The target is the transcription repressor NadR.

Target sequence: MTEELKLMGANRRDQLLLWLKESKSPLTGGELAKKANVSRQVIVQDISLLKAKNVPIIATSQGYVYMDAAAQQHQQAERIIACLHGPERTEEELQLIVDEGVTVKDVKIEHPVYGDLTAAIQVGTRKEVSHFIKKINSTNAAYLSQLTDGVHLHTLTAPDEHRIDQACQALEEAGILIKD

Starting minibinder sequence: SLLERFVRRVREVAGPEVEERVRAFFRRFLPRVGEINESEVRARANAFIYRVMDGSPEYEEVRELLREFLRELLQ

Folding the sequences together gives this model.
């Protein structure tokens, strides 16, 4: 273990705060533990101590976030969901999602050999969905989900969780959502 | 352990072949749970169970076992 990678209590908490302030995205307890070379339990304790000092750290489902009042208005909700459908329902799936004001960031599959494969999608409107479908059709490309018999994940983003809840409800009603 | 209780209940419902596949997945997956967010944990686990059950009539019962396991695991 190098001395550079092991931080003492108060200095470690200052460094955690710096990492959270500089990050563009939430940082998980596991990510912070790796960065500080300590256990996840130590990170949980550190965050509790910072919050007790009124440092505006928010625990989210995606990790810890440093928040000031201005930054709260720009926070995006994010959720990863599991879906099942054949390739013929891809446009329907994407339309159901974007119609609720939700963006589909990517598609993920668990390949039996290669592991986690992720491809960007980045569609948030019906026009963008149509463009994506046209690109697939014009290139005669296969959807990533076809490698896993239609089972795949999406990262969804929206201004709030309510929009994501509505998209998930629509997907469930269509028989596309793999329920929790 | 929590995992062993879960996979033994899976064996009772769906047999030893499903038990073995579920155990193998979660032994590989559990170290990642602290490194990914809760929605990703739930989505990946549910997608795996869906695929391993492959339309089996026991799917809904195994899914409920998974829900209980994840509830305990994530708190």
């Amino acid at each position: 273990m190098t001395e550079e990678l092991k931080l003492m209590g108060a200095n470690r908490r200052d460094q955690l705060l710096l990492w959270l302030k500089e990050s563009k995205s939430p940082l998980t307890g596991g990510e912070l533990a790796k960065k500080a070379n300590v256990s996840r339990q130590v990170i949980v304790q550190d965050i509790s101590l910072l919050k007790a000092k009124n440092v505006p750290i928010i625990a989210t489902s995606q990790g810890y976030v440093y928040m000031d009042a201005a930054a709260q208005q720009h926070q995006q909700a994010e959720r990863i969901i599991a879906c099942l459908h054949g390739p013929e329902r891809t446009e329907e799936e994407l339309q159901l999602i974007v119609d609720e004001g939700v963006t589909v960031k990517d598609v993920k599959i668990e390949h039996p050999v290669y592991g986690d494969l992720t491809a960007a999608i980045q569609v948030g409107t019906r026009k963008e969905v149509s463009h994506f479908i046209k690109k697939i059709n014009s290139t005669n490309a296969a959807y990533l989900s076809q490698l896993t018999d239609g089972v795949h994940l999406h990262t969804l983003t929206a201004p709030d969780e309510h929009r994501i809840d509505q998209a998930c409800q629509a997907l469930e009603e269509a028989g596309i959502l793999i329920k929790d | 352990s929590l995992l062993e209780r879960f996979v033994r209940r899976v064996r009772e419902v769906a047999g030893p072949e499903v038990e073995e596949r579920v155990r193998a997945f979660f032994r590989r997956f559990l170290p990642r749970v602290g490194e990914i967010n809760e929605s990703e944990v739930r989505a990946r686990a549910n997608a795996f169970i869906y695929r391993v059950m492959d339309g089996s009539p026991e799917y809904e019962e195994v899914r409920e076992l998974l829900r209980e396991f994840l509830r305990e695991l994530l708190q």

Every structure and outcome here is a computed prediction, with nothing measured in the lab.

## Mutant 1: positions 51 and 67

Is the binder predicted to lose affinity with Arg51 to His and Arg67 to Glu?

Prediction: Yes, affinity is lost, so the starting design remains the template, the best design so far.

Arg51, in binder helix 3, hydrogen-bonds to the backbone of target Glu110 and rests against Thr148 and Val151. The shorter histidine reaches only Val151. In helix 4, Glu67 gives up a marginal contact with target Asp180 and may repel it. Either mutation could be responsible.

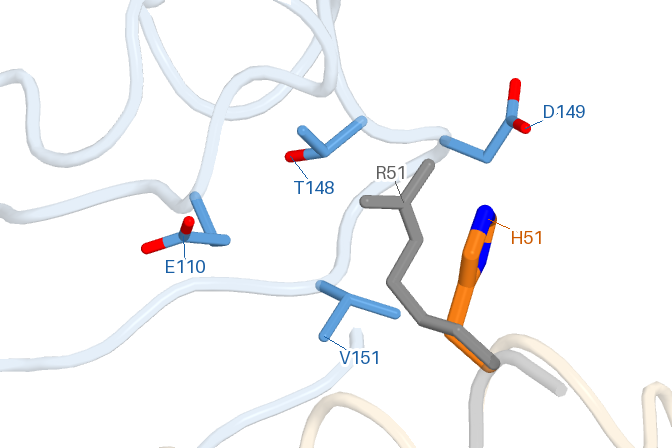
Arg51 to His, with the old side chain gray, the new one orange, and target Glu110, Thr148, Asp149 and Val151 blue. Each close-up shows one of several predicted models, with close polar atoms joined by dashes; the text goes by what most predictions agree on, which may be fewer bonds.

## Mutant 2: position 28

True or false: Arg28 to Tyr is expected to cost the binder some binding.

Prediction: False; it gains binding and becomes the template.

Arg28, in helix 2, only grazes target Glu110. Tyrosine lies against that glutamate and hydrogen-bonds to it, while binder Arg32 gains a salt bridge to it. Closer engagement of Glu110 probably explains the gain.

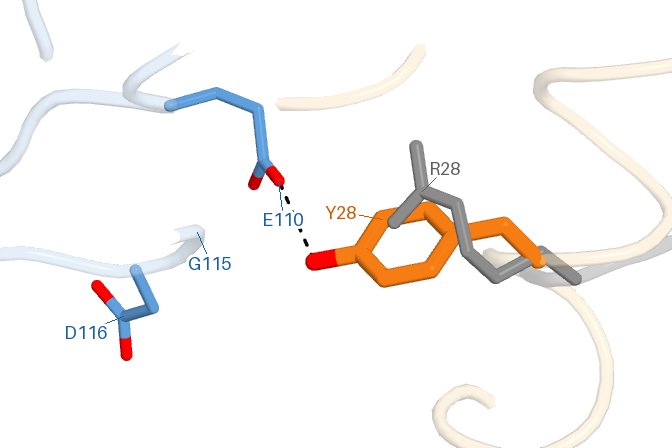
Arg28 to Tyr, with target Glu110, Gly115 and Asp116.

## Mutant 3: position 25

Is Phe25 to Tyr a gain, a loss or neutral for predicted binding?

Prediction: Gain. Tyr25 joins the template.

Phe25, also in helix 2, has no lasting target contact. With an added hydroxyl, the side chain hydrogen-bonds to target Glu110 and packs against it, while binder Tyr28 loses both of those contacts. Position 25 seems the better place from which to reach this carboxylate.

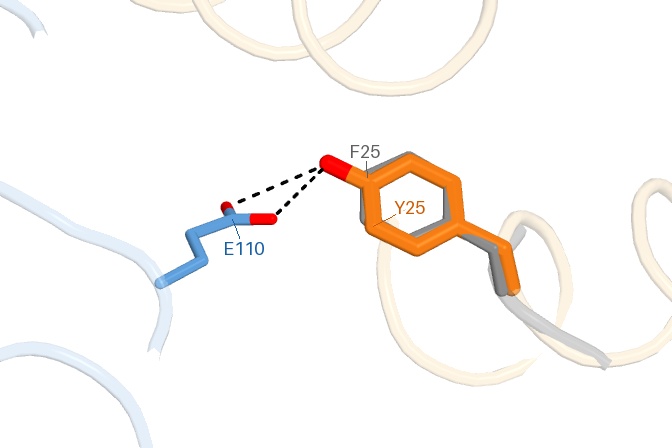
Phe25 to Tyr, with target Glu110.

## Mutant 4: position 46

Does Asn46 to Asp lose or gain modelled affinity relative to the template?

Prediction: It loses a great deal and is set aside.

Both side chains sit against target Asp180 from helix 3. They are almost the same shape, so the likely cause is repulsion between the new negative charge and the target's.

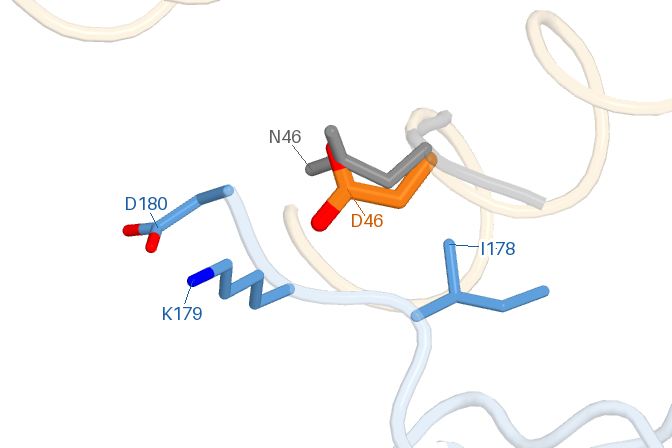
Asn46 to Asp, with target Ile178, Lys179 and Asp180.

## Mutant 5: position 37

Is the Asn37 to Pro mutant predicted to be a stronger or weaker binder than the template?

Prediction: Neither; it is about on par, and the template stays.

This loop position only brushes target Ile80 with either residue, so the interface appears little affected.

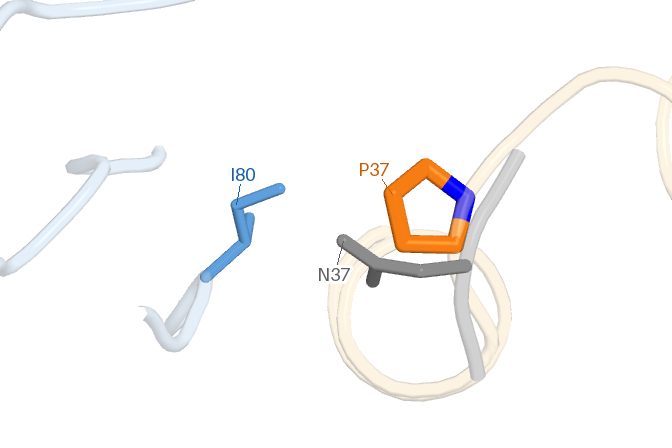
Asn37 to Pro, with target Ile80.

## Mutant 6: positions 42 and 46

Does combining Arg42 to His with Asn46 to Gln lower the computed affinity?

Prediction: Yes, affinity drops, and neither mutation is kept.

In helix 3, position 42 still skims target Asp180 and position 46 still packs against it. Removing a positive charge near that acid may hurt, but the contacts do not separate the two mutations.

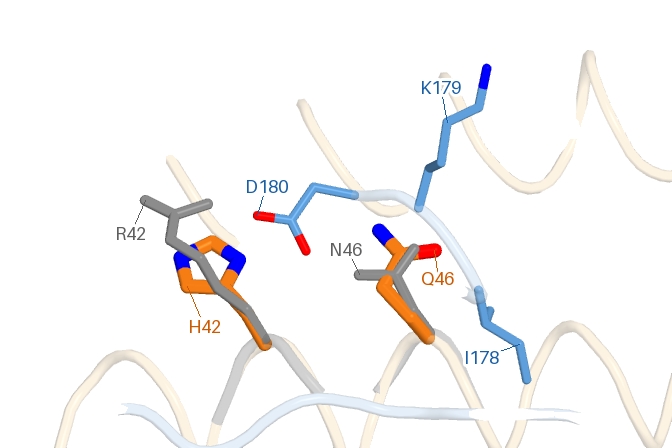
Arg42 to His and Asn46 to Gln, with target Ile178, Lys179 and Asp180.

## Mutant 7: position 40

True or false: Glu40 to Phe would cost some predicted binding.

Prediction: True, binding is lost, and the template keeps Glu40.

Glu40, in helix 3, leans on target Ile80. Phenylalanine retains that contact and also reaches target Lys108 and Leu153. The wider contact does not explain the loss.

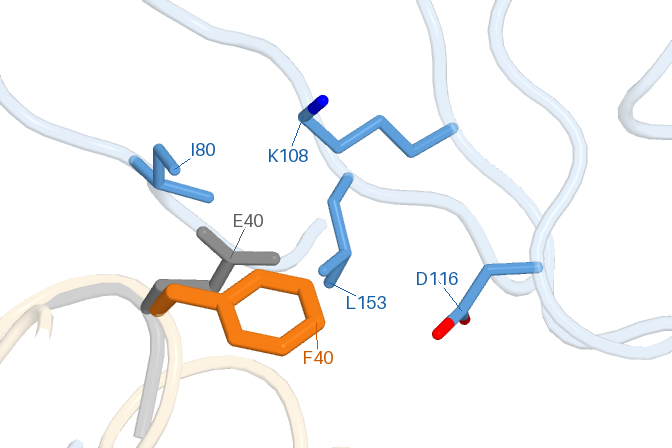
Glu40 to Phe, with target Ile80, Lys108, Asp116 and Leu153.

## Mutant 8: position 36

For modelled binding, should Ile36 to Met be labelled gain, loss or neutral?

Prediction: Neutral. The template is unchanged.

Neither side chain makes a steady target contact from this loop, which fits the lack of effect.

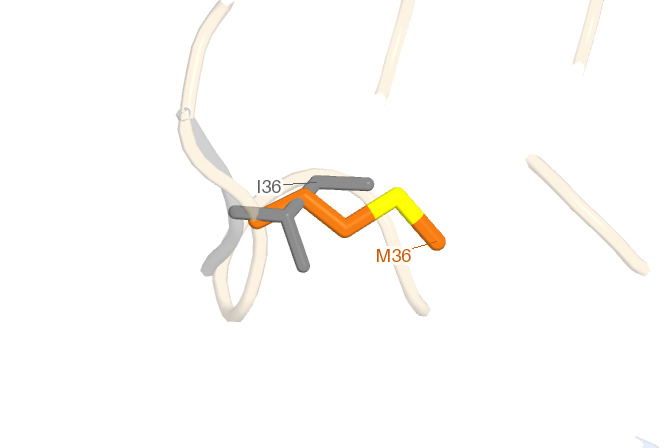
Ile36 to Met, with no target residue near enough to draw.

## Mutant 9: positions 28 and 37

With Tyr28 to Arg and Asn37 to Pro, does expected affinity fall or rise?

Prediction: It rises, and both mutations enter the template.

With Tyr25 present, neither residue at binder position 28 holds a target contact. Pro37 drops the loop's faint contact with target Ile80, while binder Ser39 gains packing there. Pro37 alone is neutral on the same template, so the benefit probably comes from restoring Arg28 or from the pairing, perhaps indirectly.

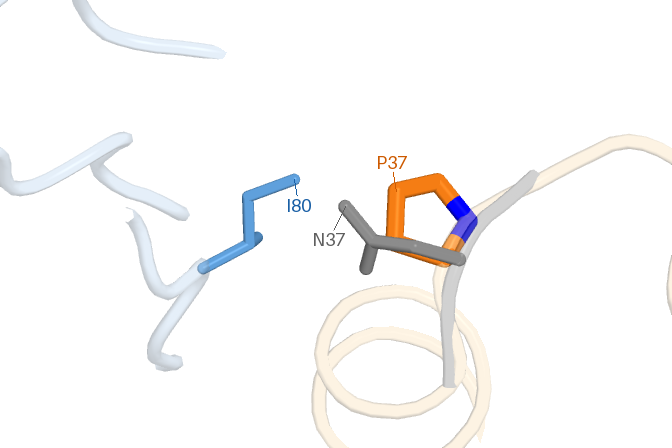
Asn37 to Pro, with target Ile80.

## Mutant 10: position 46

Does Asn46 to Tyr make predicted binding stronger or weaker?

Prediction: Neither; it roughly matches the template, which keeps Asn46.

Tyrosine packs against target Asp180 as asparagine does. Binder Arg42 loses its packing there, while binder Arg67 gains a hydrogen bond to that residue's backbone. Tolerance of a large ring suggests that aspartate's problem at position 46 is its charge.

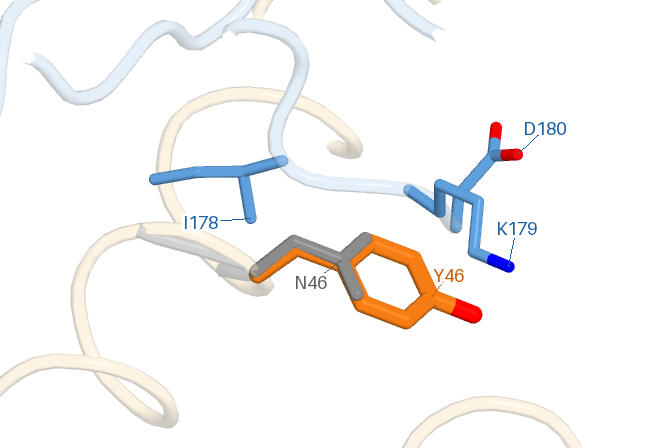
Asn46 to Tyr, with target Ile178, Lys179 and Asp180.

## Mutant 11: positions 50 and 63

Does the mutant with Tyr50 to His and Arg63 to His lose computed affinity?

Prediction: No, affinity is preserved, and the template stays.

Tyr50, in helix 3, covers target Leu84, Val151 and Ile178, whereas histidine meets only Ile178. In helix 4, His63 removes a positive charge close to target Lys179 and hydrogen-bonds to the backbone of both Lys179 and Asp180. A cost at one site may offset a benefit at the other.

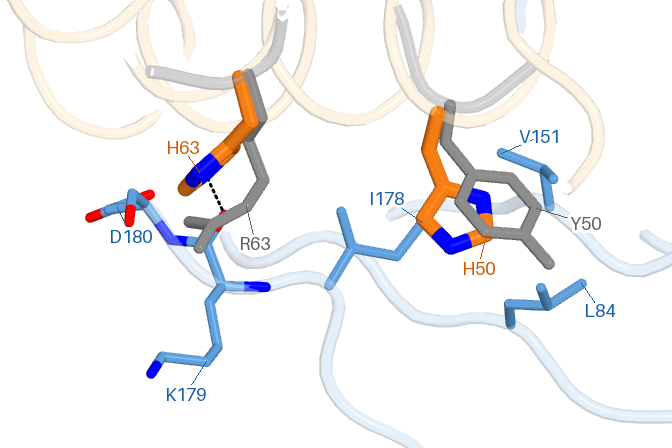
Tyr50 to His and Arg63 to His, with target Leu84, Val151, Ile178, Lys179 and Asp180.

## Mutant 12: position 42

True or false: Arg42 to Tyr is expected to reduce binding.

Prediction: True, binding is reduced, so Arg42 stays.

Both residues lie against target Asp180, but tyrosine cannot complement its negative charge, a plausible reason for the loss. Binder Ser39, Ala43 and Tyr50 also lose packing against target Ile80, Ala82 and Val151, respectively.

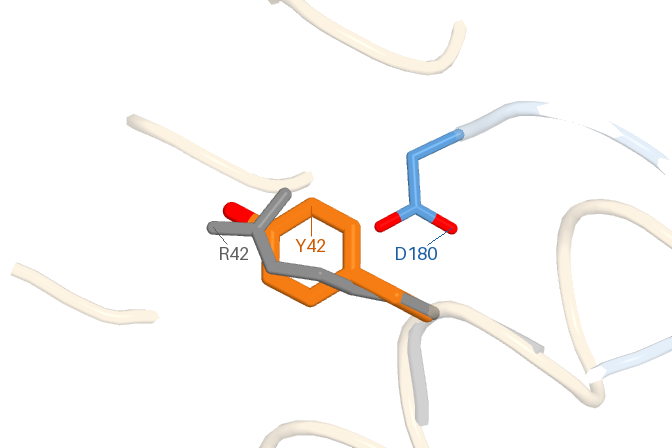
Arg42 to Tyr, with target Asp180.

## Mutant 13: position 39

Does Ser39 to Asp count as gain, loss or neutral for predicted binding?

Prediction: Loss, and a large one. Ser39 stays.

Ser39, in helix 3, nestles against target Arg79 and Ile80 and hydrogen-bonds to the Ile80 backbone. Aspartate keeps the bond and the Arg79 contact but loses the Ile80 packing. A larger, charged group probably fits poorly so close to this strand, even beside an arginine.

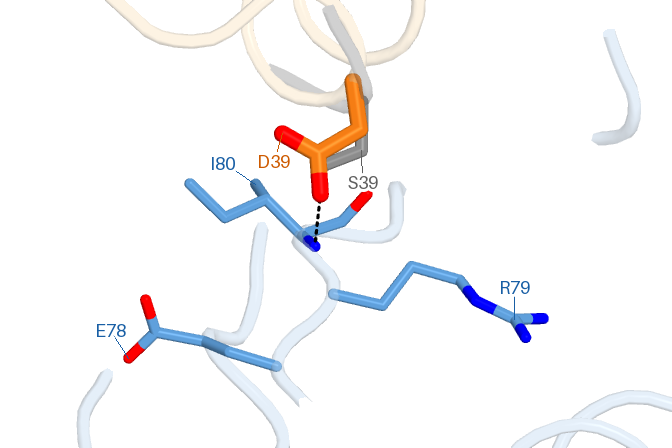
Ser39 to Asp, with target Glu78, Arg79 and Ile80.

## Mutant 14: position 40

Does Glu40 to Trp lose or gain modelled affinity?

Prediction: Neither gain nor loss, and the template is retained.

Tryptophan keeps the contact with target Ile80 and adds Lys108 and Asp116, while binder Arg42 and Arg44 lose packing elsewhere. The contacts leave unclear why this ring is tolerated when phenylalanine, on an earlier template, is not.

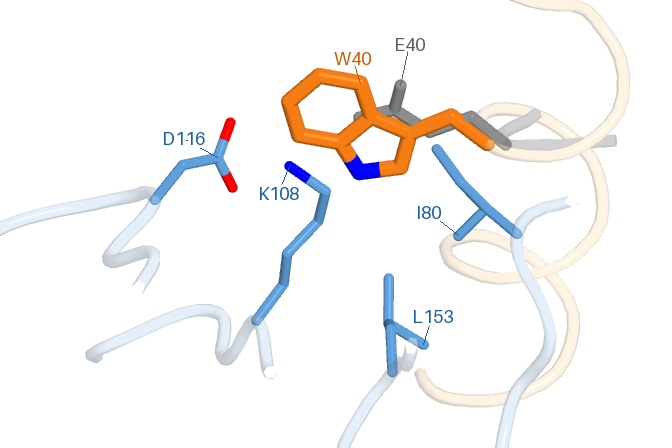
Glu40 to Trp, with target Ile80, Lys108, Asp116 and Leu153.

## Mutant 15: positions 39 and 46

Is the mutant with Ser39 to Leu and Asn46 to Tyr expected to be a stronger or weaker binder?

Prediction: Far weaker, and it is not kept.

The mutant cannot be placed reliably on the target, so its contacts are unknown. Tyr46 alone is neutral, which points to Leu39. Leucine may be too bulky for serine's place against target Arg79 and Ile80.

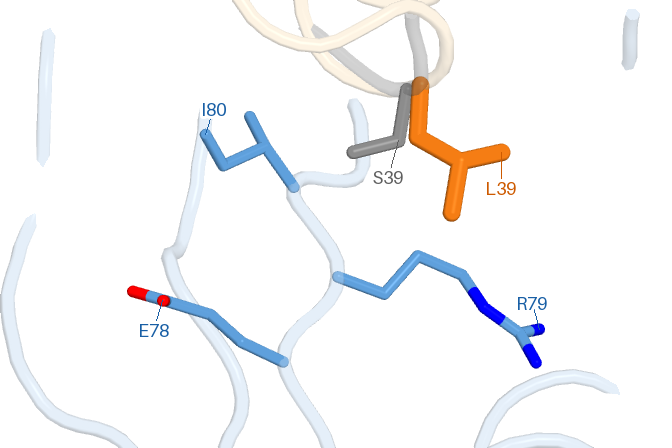
Ser39 to Leu, laid onto the template's pose, with target Glu78, Arg79 and Ile80.

## What the predictions favor

The best design is mutant 9, predicted to bind far better than the start. It differs from it by Phe25 to Tyr and Asn37 to Pro.

Final sequence: SLLERFVRRVREVAGPEVEERVRAYFRRFLPRVGEIPESEVRARANAFIYRVMDGSPEYEEVRELLREFLRELLQ

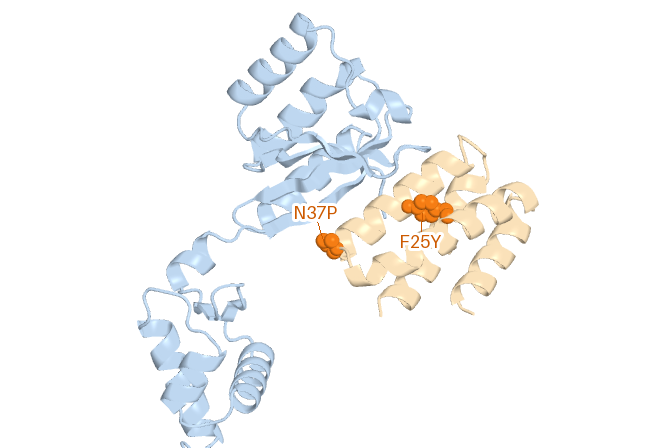
The final complex, with the target pale blue, the binder pale orange, and binder Tyr25 and Pro37 as orange spheres.

Binder helix 3 carries most of the modelled interface. Its small Ala43 sits against target Ile80, Ile81, Ala82 and Leu153, and its Tyr50 covers a hydrophobic patch. Its Arg44 forms salt bridges with target Glu110 and Asp116, and its Arg51 with Asp149. None of these four is mutated alone, so their importance is inferred mainly from contacts.

In the binder, the predictions favor a tyrosine at 25 to hydrogen-bond with target Glu110 and a small serine at 39. Facing target Asp180, they favor arginine at 42 and an uncharged asparagine or tyrosine at 46. They argue against aspartate at 39 or 46, tyrosine at 42 and probably leucine at 39, and they give no reward for aromatic bulk at 40.